# Side-chain replacements in a nanobody against a Microbulbifer APCDD1 domain-containing protein

Target, an APCDD1 domain-containing protein from Microbulbifer: MYKLTAIAVAGLLATSVTQARSLSSELVGQWQSQCKKASGRYLQVISHFSEAGDYKAKSAFYTDAGCKAPMGMEIVSTGKYRLGSLLTTPGGDQAQEIDLEVRELHSGGMTLPGVGEQVYQIIAIIDGRLVFGDAPGLPAVTGGQRPTKLNKNFYSNKQ

Starting nanobody binder, numbered sequentially along the chain: DVQLVESGGGLVQAGGSLRLSCAASGFTPREFGMYWGRQAPGKGREWVSGISKSGSTKAYASSVKGRFTISRDNAKNTLYLQMNNLKPEDTALYYCAKVVFDFGVYAYWGQGTQVTVSS

The two are predicted to dock like this:
């Protein structure tokens, strides 16, 4: 007596799993932030990321909400960046870890403390807008904790 | 949200001393580098001194090195600038600031406290 067994073949999708892709190619270039109110003043950040893993960020300060009346005391940071692990935030957004090594940090003729420190962050590019993790705003705190949430209220547009 | 309130300014004769204080709220100061800047009459702002979050690294502008001492009391959320051997060219509005590395560099600073050094 011959029994035919039907084997349900679960098709292995030949997945090129479209993994959440690294942001490396999209990040490269120059970005300009919104004009953000902070402590009764306004700031705007111009940032640049190279293919070679270099970054430069210039923070400029203003008295007005249009970022038209400069105050001086611009801060320039340069150094290296490295993209890390992909993650999903609690809000369901795809993000990527980013580490920065601060190599230059200055305003006018003064080197500011923080040179040589590592900065641990997350980034995402959502609808062409670069956003960072919602950090309390530091070089990573004691213990080096990285933000887990995005700050979607402060973004940069590609130039 | 972030507030920085400077105090301790005033009128002092050349060669005198003052101690500036900066009360911080809306953040945890021990988690940040903290800085003093100044603006002299008719001049741009400049950074004067900075201190790392641990207090282990301090920086000074060359014009004040050896005369000014930055310190912090993390239990009181307070930043200090001890200014000794004051000179008329130290006359300025002095600001404290929090500097933030959040993939750009941000500064939040207070309204300042006036220091006037008479000859």
């Amino acid at each position: 007596m011959y029994k035919l067994t039907a084997i349900a073949v679960a098709g292995l999708l030949a997945t090129s799993v479209t993994q959440a892709r690294s942001l490396s190619s999209e990040l490269v270039g120059q970005w300009q932030s919104q004009c953000k109110k902070a402590s009764g003043r306004y700031l705007q950040v111009i940032s640049h990321f190279s293919e070679a893993g270099d970054y430069k960020a210039k923070s400029a300060f203003y008295t007005d909400a249009g970022c038209k009346a400069p105050m001086g005391m611009e801060i320039v940071s340069t150094g290296k960046y490295r993209l890390g692990s992909l993650l999903t935030t609690p809000g369901g957004d795809q993000a990527q870890e980013i580490d920065l090594e601060v190599r230059e940090l200055h305003s006018g003729g003064m080197t500011l403390p923080g040179v040589g420190e590592q900065v641990y962050q997350i980034i995402a590019i959502i609808d062409g807008r670069l956003v960072f993790g919602d950090a309390p705003g530091l070089p990573a705190v004691t213990g080096g904790q990285r933000p887990t949430k995005l700050n979607k209220n402060f973004y940069s547009n590609k130039q | 949200d972030v507030q920085l309130v400077e105090s301790g300014g005033g009128l002092v004769q050349a060669g005198g001393s003052l101690r500036l204080s900066c009360a911080a709220s809306g953040f945890t100061p021990r988690e940040f580098g903290m800085y003093w800047g100044r603006q002299a009459p008719g001049k741009g702002r400049e950074w004067v001194s900075g201190i790392s979050k641990s207090g282990s690294t301090k920086a000074y502008a060359s014009s004040v090195k050896g005369r000014f001492t930055i310190s912090r009391d993390n239990a009181k959320n307070t930043l200090y600038l001890q200014m000794n051997n004051l000179k008329p060219e130290d006359t300025a509005l002095y600001y404290c600031a929090k500097v933030v590395f959040d993939f750009g560099v941000y500064a939040y600073w207070g309204q300042g406290t006036q220091v006037t050094v008479s000859s």

All structures and changes in binding were computed predictions, not laboratory measurements.

Round 1. When it came to changing binder alanine 59 to isoleucine, in CDR2, predicted binding got better. Alanine had rested against target Pro113, whereas isoleucine also reached Met110 and Leu112, plausibly covering this hydrophobic loop more fully. The binder shifted, bringing CDR1 against target Leu105 and Val119 while binder Trp47 left target Ile75. This variant became the current lead.

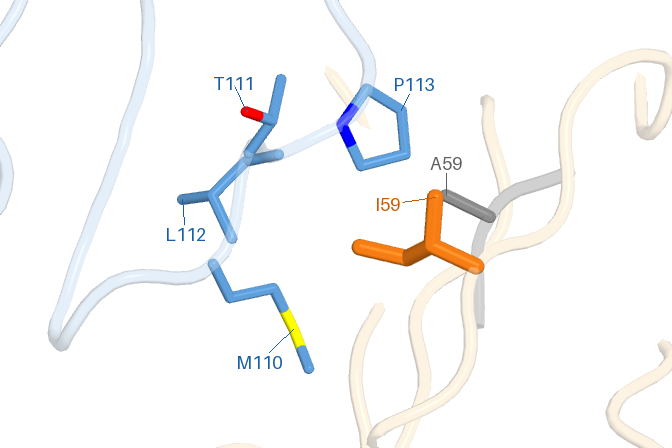
Alanine 59 to isoleucine near Met110, Leu112 and Pro113, with the old side chain gray, the new one orange and target residues blue. The close-ups each come from a single predicted structure, whose polar contacts are dashed; the text goes by what most predictions agree on, which may be fewer bonds.

Round 2. With serine 52 changed to proline in the binder's CDR2, the complex was predicted to form far less readily. Proline lay against target Pro113, which serine had only grazed, but the binder moved and CDR1 lost contacts with target Leu105, Val119 and Gly137. Proline's constrained backbone may have distorted CDR2.

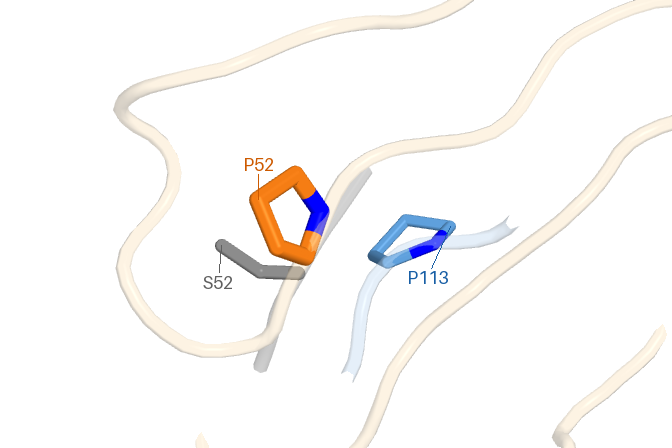
Serine 52 to proline, beside target Pro113.

Round 3. The expected effect on affinity of changing binder isoleucine 59 to tyrosine was strongly detrimental. Tyrosine kept target Pro113 but gave up Met110 and Leu112, and binder Arg30 no longer lay against target Val119. The long, rigid aromatic group probably fitted this loop less well than a smaller aliphatic one.

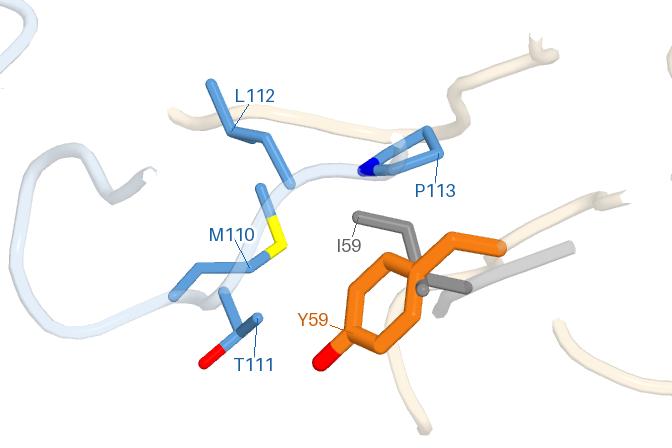
Isoleucine 59 to tyrosine, with target Met110 through Pro113.

Round 4. Changing arginine 30 to tyrosine in the binder's CDR1 stabilized the modelled complex. Both residues contacted target Val119, although arginine's hydrogen bond to the target Tyr120 backbone disappeared. An uncharged ring may have suited the nonpolar valine better than a flexible, charged chain, but the contacts alone did not explain the gain. The current lead now carried Tyr30 and Ile59.

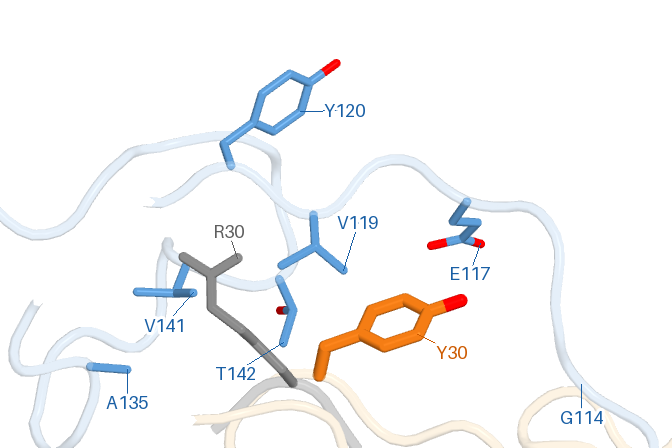
Arginine 30 to tyrosine, near target Glu117, Val119 and Tyr120.

Round 5. What changing phenylalanine 103 to tyrosine produced, in the binder's CDR3, was essentially unaltered predicted binding. Tyrosine stayed against target Asn151 and Phe154, hydrogen-bonded to Asn151 and exchanged Phe132 for Lys36. The polar gain may have offset the lost aromatic contact. The replacement was not carried into the next round.

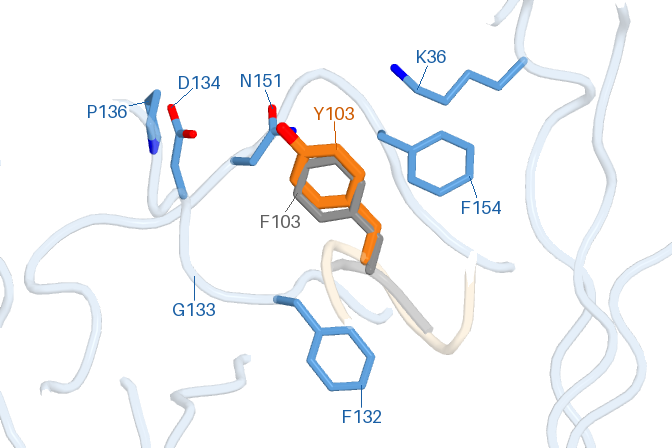
Phenylalanine 103 to tyrosine, among target Lys36, Phe132, Asn151 and Phe154.

Round 6. When the binder took on phenylalanine 32 to isoleucine, in CDR1, the result was a predicted loss of binding. The ring had spanned target Val102, Leu105 and Gly114, of which isoleucine retained only Gly114. The shorter, branched side chain apparently could not reach the hydrophobic residues.

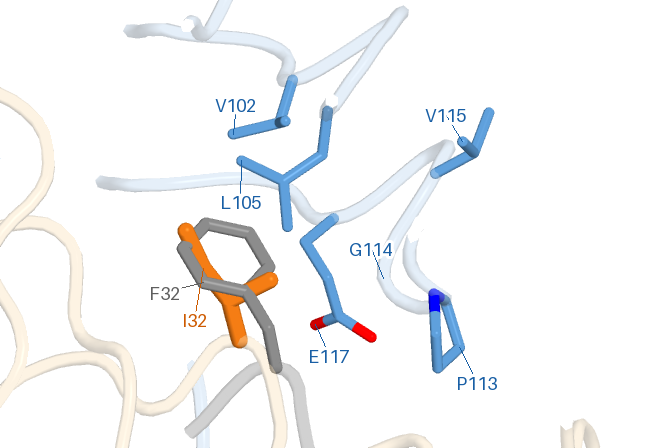
Phenylalanine 32 to isoleucine, with target Val102, Leu105 and Gly114.

Round 7. When it came to pairing tyrosine 30 to phenylalanine with phenylalanine 32 to tyrosine, computed binding got much worse. In a shifted pose, binder residue 30 left target Val119 and only brushed Val141, while binder Tyr32 found no lasting partner. A hydroxyl may have been missed at position 30 or poorly tolerated in the nonpolar site of position 32, but the effects could not be separated.

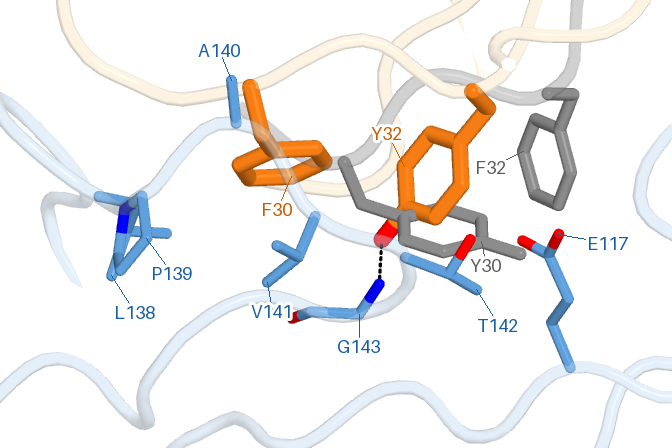
Tyrosine 30 to phenylalanine and phenylalanine 32 to tyrosine, with target Glu117 and Leu138 through Gly143.

Round 8. With binder phenylalanine 32 changed to leucine, the complex was expected to form less readily. Leucine held target Leu105 but traded Val102 and Gly114 for Glu117, a charged and less natural partner. Together with round 6, this suggested that the ring's shape mattered as well as its hydrophobicity.

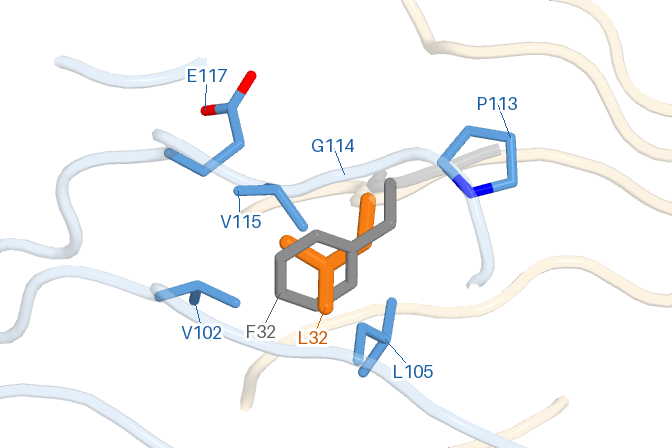
Phenylalanine 32 to leucine, near target Val102, Leu105, Gly114 and Glu117.

Round 9. The predicted effect on affinity of changing threonine 57 to tyrosine, in the binder's CDR2, was detrimental. Either side chain rested on target Pro113, and binder Phe27 gained a contact with target Ala140. Nothing in these contacts accounted for the decline.

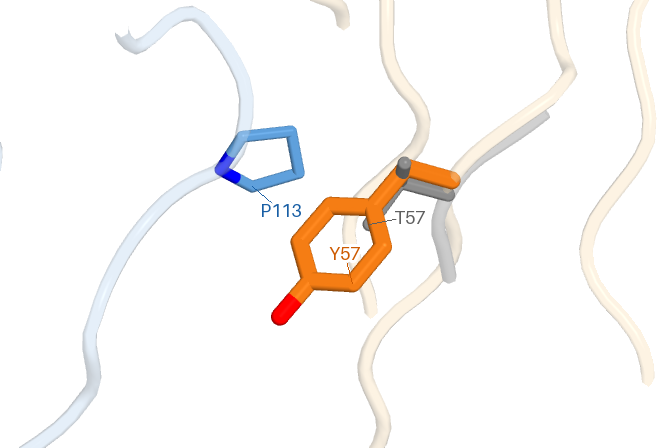
Threonine 57 to tyrosine, beside target Pro113.

Round 10. Changing both proline 29 to methionine in CDR1 and tyrosine 108 to leucine in CDR3 greatly destabilized the modelled complex. Methionine lost proline's faint contact with target Ala135, and leucine only skimmed target Ala38 and Ser39, where tyrosine had sat closely. The binder moved, pulling its Tyr30 off target Val119 and placing its Arg45 near the likewise positive target Arg41. Neither replacement could be blamed individually.

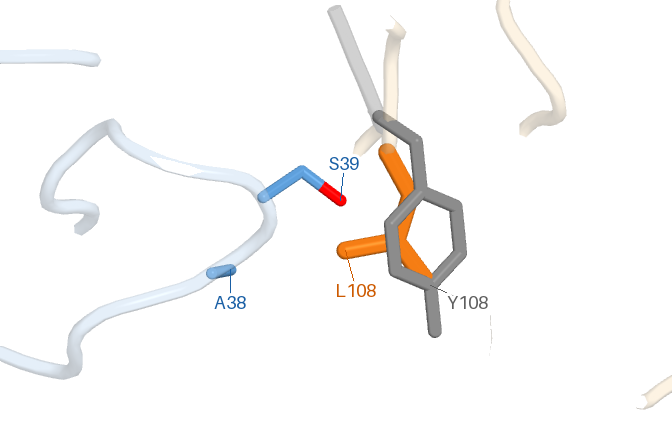
Tyrosine 108 to leucine, with target Ala38 and Ser39.

Round 11. What phenylalanine 32 to leucine and threonine 57 to serine together produced was about the same predicted binding as the current lead. Binder Leu32 kept target Val102 and Leu105 and exchanged Gly114 for Val115 and Glu117. Serine replaced threonine's packing against target Pro113 with a hydrogen bond to its backbone, while binder Tyr35 lost its own bond there. Since leucine alone had fared worse, serine apparently compensated for it. Neither replacement was retained.

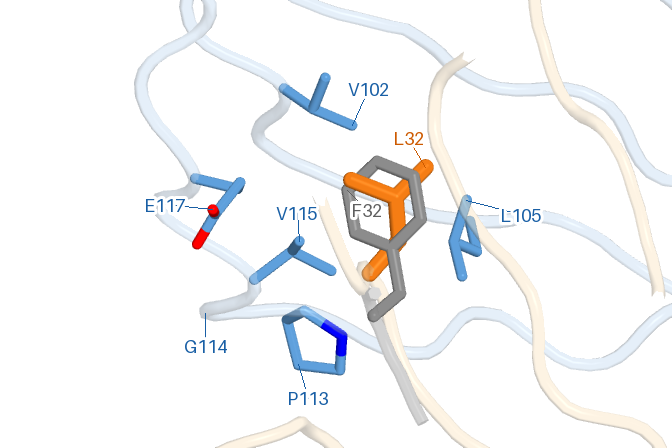
Phenylalanine 32 to leucine, among target Val102, Leu105, Val115 and Glu117.

Round 12. When the binder took on proline 29 to isoleucine, the result was a large loss of predicted binding. Proline had scarcely met target Ala135, and isoleucine made no consistent contact. The pose changed, separating binder Tyr30 from target Val119 and binder Phe32 from target Val102, and bringing binder Arg45 against target Arg41. Proline therefore probably acted indirectly, by holding CDR1 in shape.

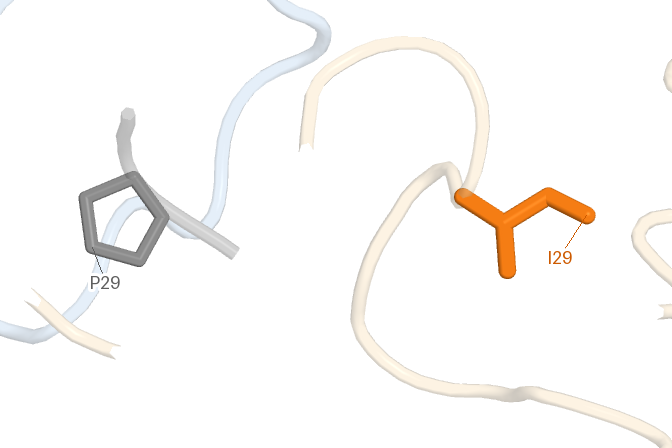
Proline 29 to isoleucine, with the old binder laid onto the new pose and no target residue near enough to draw.

Round 13. When it came to combining proline 29 to leucine with phenylalanine 32 to tyrosine, predicted binding got far worse. Binder Leu29 had no stable partner, and Tyr32 left the site around target Val102 for glancing contact with Ala135 and Pro136. The displaced binder also lost the contact between its Tyr30 and target Val119. Either replacement could have been responsible, although round 12 suggested that removing proline might suffice.

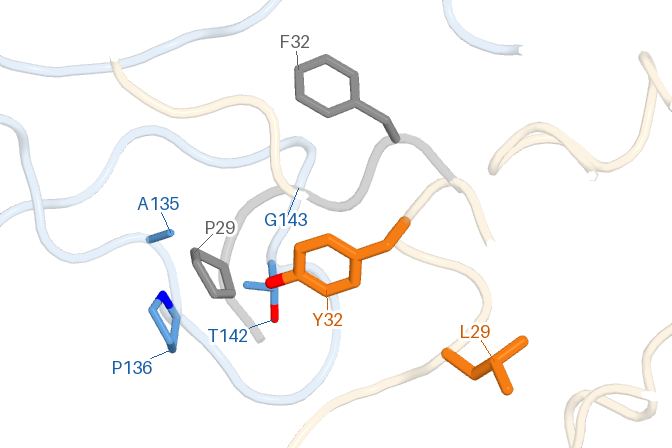
Proline 29 to leucine and phenylalanine 32 to tyrosine, near target Ala135 and Pro136, with the old binder laid onto the new pose.

Round 14. With valine 105 changed to histidine in the binder's CDR3, the complex was predicted to form less readily. Histidine preserved the backbone hydrogen bond to target Ser59 and the packing against target Ser77 and Leu105, adding a hydrogen bond to Ser77 and contact with Val102. However, binder Phe32 lost target Leu105. The larger, more polar ring may have crowded a shared hydrophobic patch.

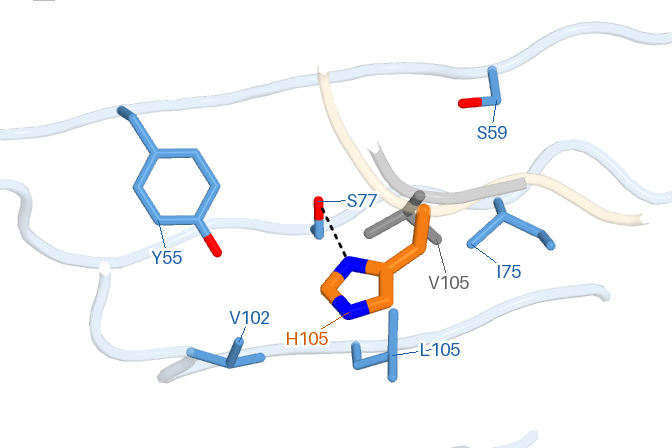
Valine 105 to histidine, with target Ser59, Ser77, Val102 and Leu105.

Round 15. The computed effect on affinity of changing binder phenylalanine 103 to isoleucine was detrimental. Isoleucine still touched target Phe132 and Phe154 but no longer reached Asn151. A flat ring probably matched this aromatic surface better than a short, branched chain.

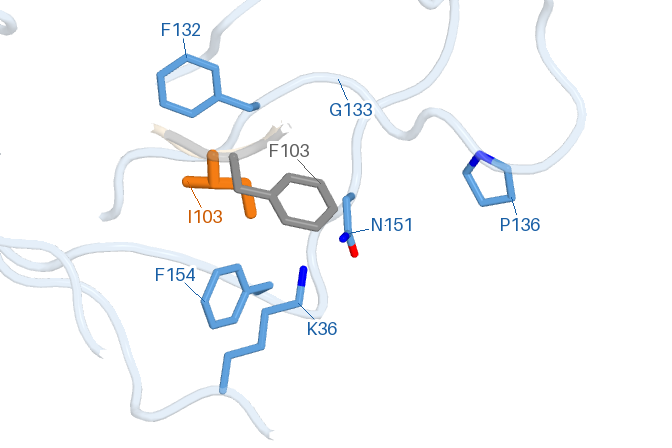
Phenylalanine 103 to isoleucine, near target Phe132, Asn151 and Phe154.

Round 16. Changing both isoleucine 59 to alanine and phenylalanine 103 to tyrosine stabilized the modelled complex. Binder Ala59 kept target Pro113 but released Met110 and Leu112. Binder Tyr103 retained target Phe132, Asn151 and Phe154 and added hydrogen bonds to Asp134 and Asn151. Tyr103 had been neutral alongside Ile59 in round 5, so the smaller alanine may have let the binder settle where the hydroxyl was better used. Both replacements entered the current lead.

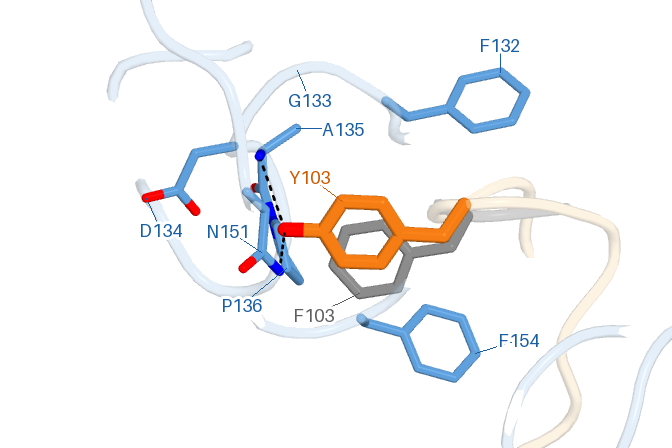
Phenylalanine 103 to tyrosine, among target Phe132, Asp134, Asn151 and Phe154.

The round 16 variant ranked best overall, with a confidently modelled interface and far better predicted binding than the start. It differed from the start only by arginine 30 to tyrosine and phenylalanine 103 to tyrosine.

Final sequence: DVQLVESGGGLVQAGGSLRLSCAASGFTPYEFGMYWGRQAPGKGREWVSGISKSGSTKAYASSVKGRFTISRDNAKNTLYLQMNNLKPEDTALYYCAKVVFDYGVYAYWGQGTQVTVSS

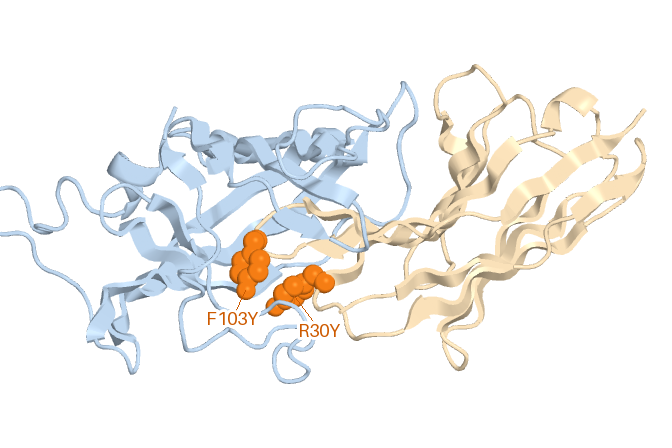
The whole final complex, with the target pale blue, the binder pale orange and side chains that differ from the start as orange spheres.

The predictions favored aromatic side chains on the target's hydrophobic patches. In the binder's CDR1, this meant Tyr30 on target Val119, finally also hydrogen-bonded to the Tyr120 and Gln145 backbones, and Phe32 on target Val102 and Leu105, with binder Pro29 probably shaping the loop. In CDR3, it meant a ring at position 103 against target Phe132 and Phe154, best as tyrosine paired with binder Ala59. Smaller side chains were preferred elsewhere in the binder: valine at 105, threonine over tyrosine at 57, and alanine or isoleucine at 59, depending on context.

Several unvaried binder residues also carried the modelled interface. Phe101 lay against target Tyr55, Leu100, Val119 and Phe132, Tyr106 against target Leu43 and Val45, and Tyr35 against target Leu112 and Pro113. Framework residues Arg45, Trp47 and Trp109 covered the area around target Met73.

The predictions favored avoiding the loss of binder Pro29, proline at 52, tyrosine at 57 or 59, histidine at 105, and an uncompensated exchange of the ring at 32 or 103 for an aliphatic chain. Tyrosine at 32 was also suspect, although it was tested only alongside other replacements.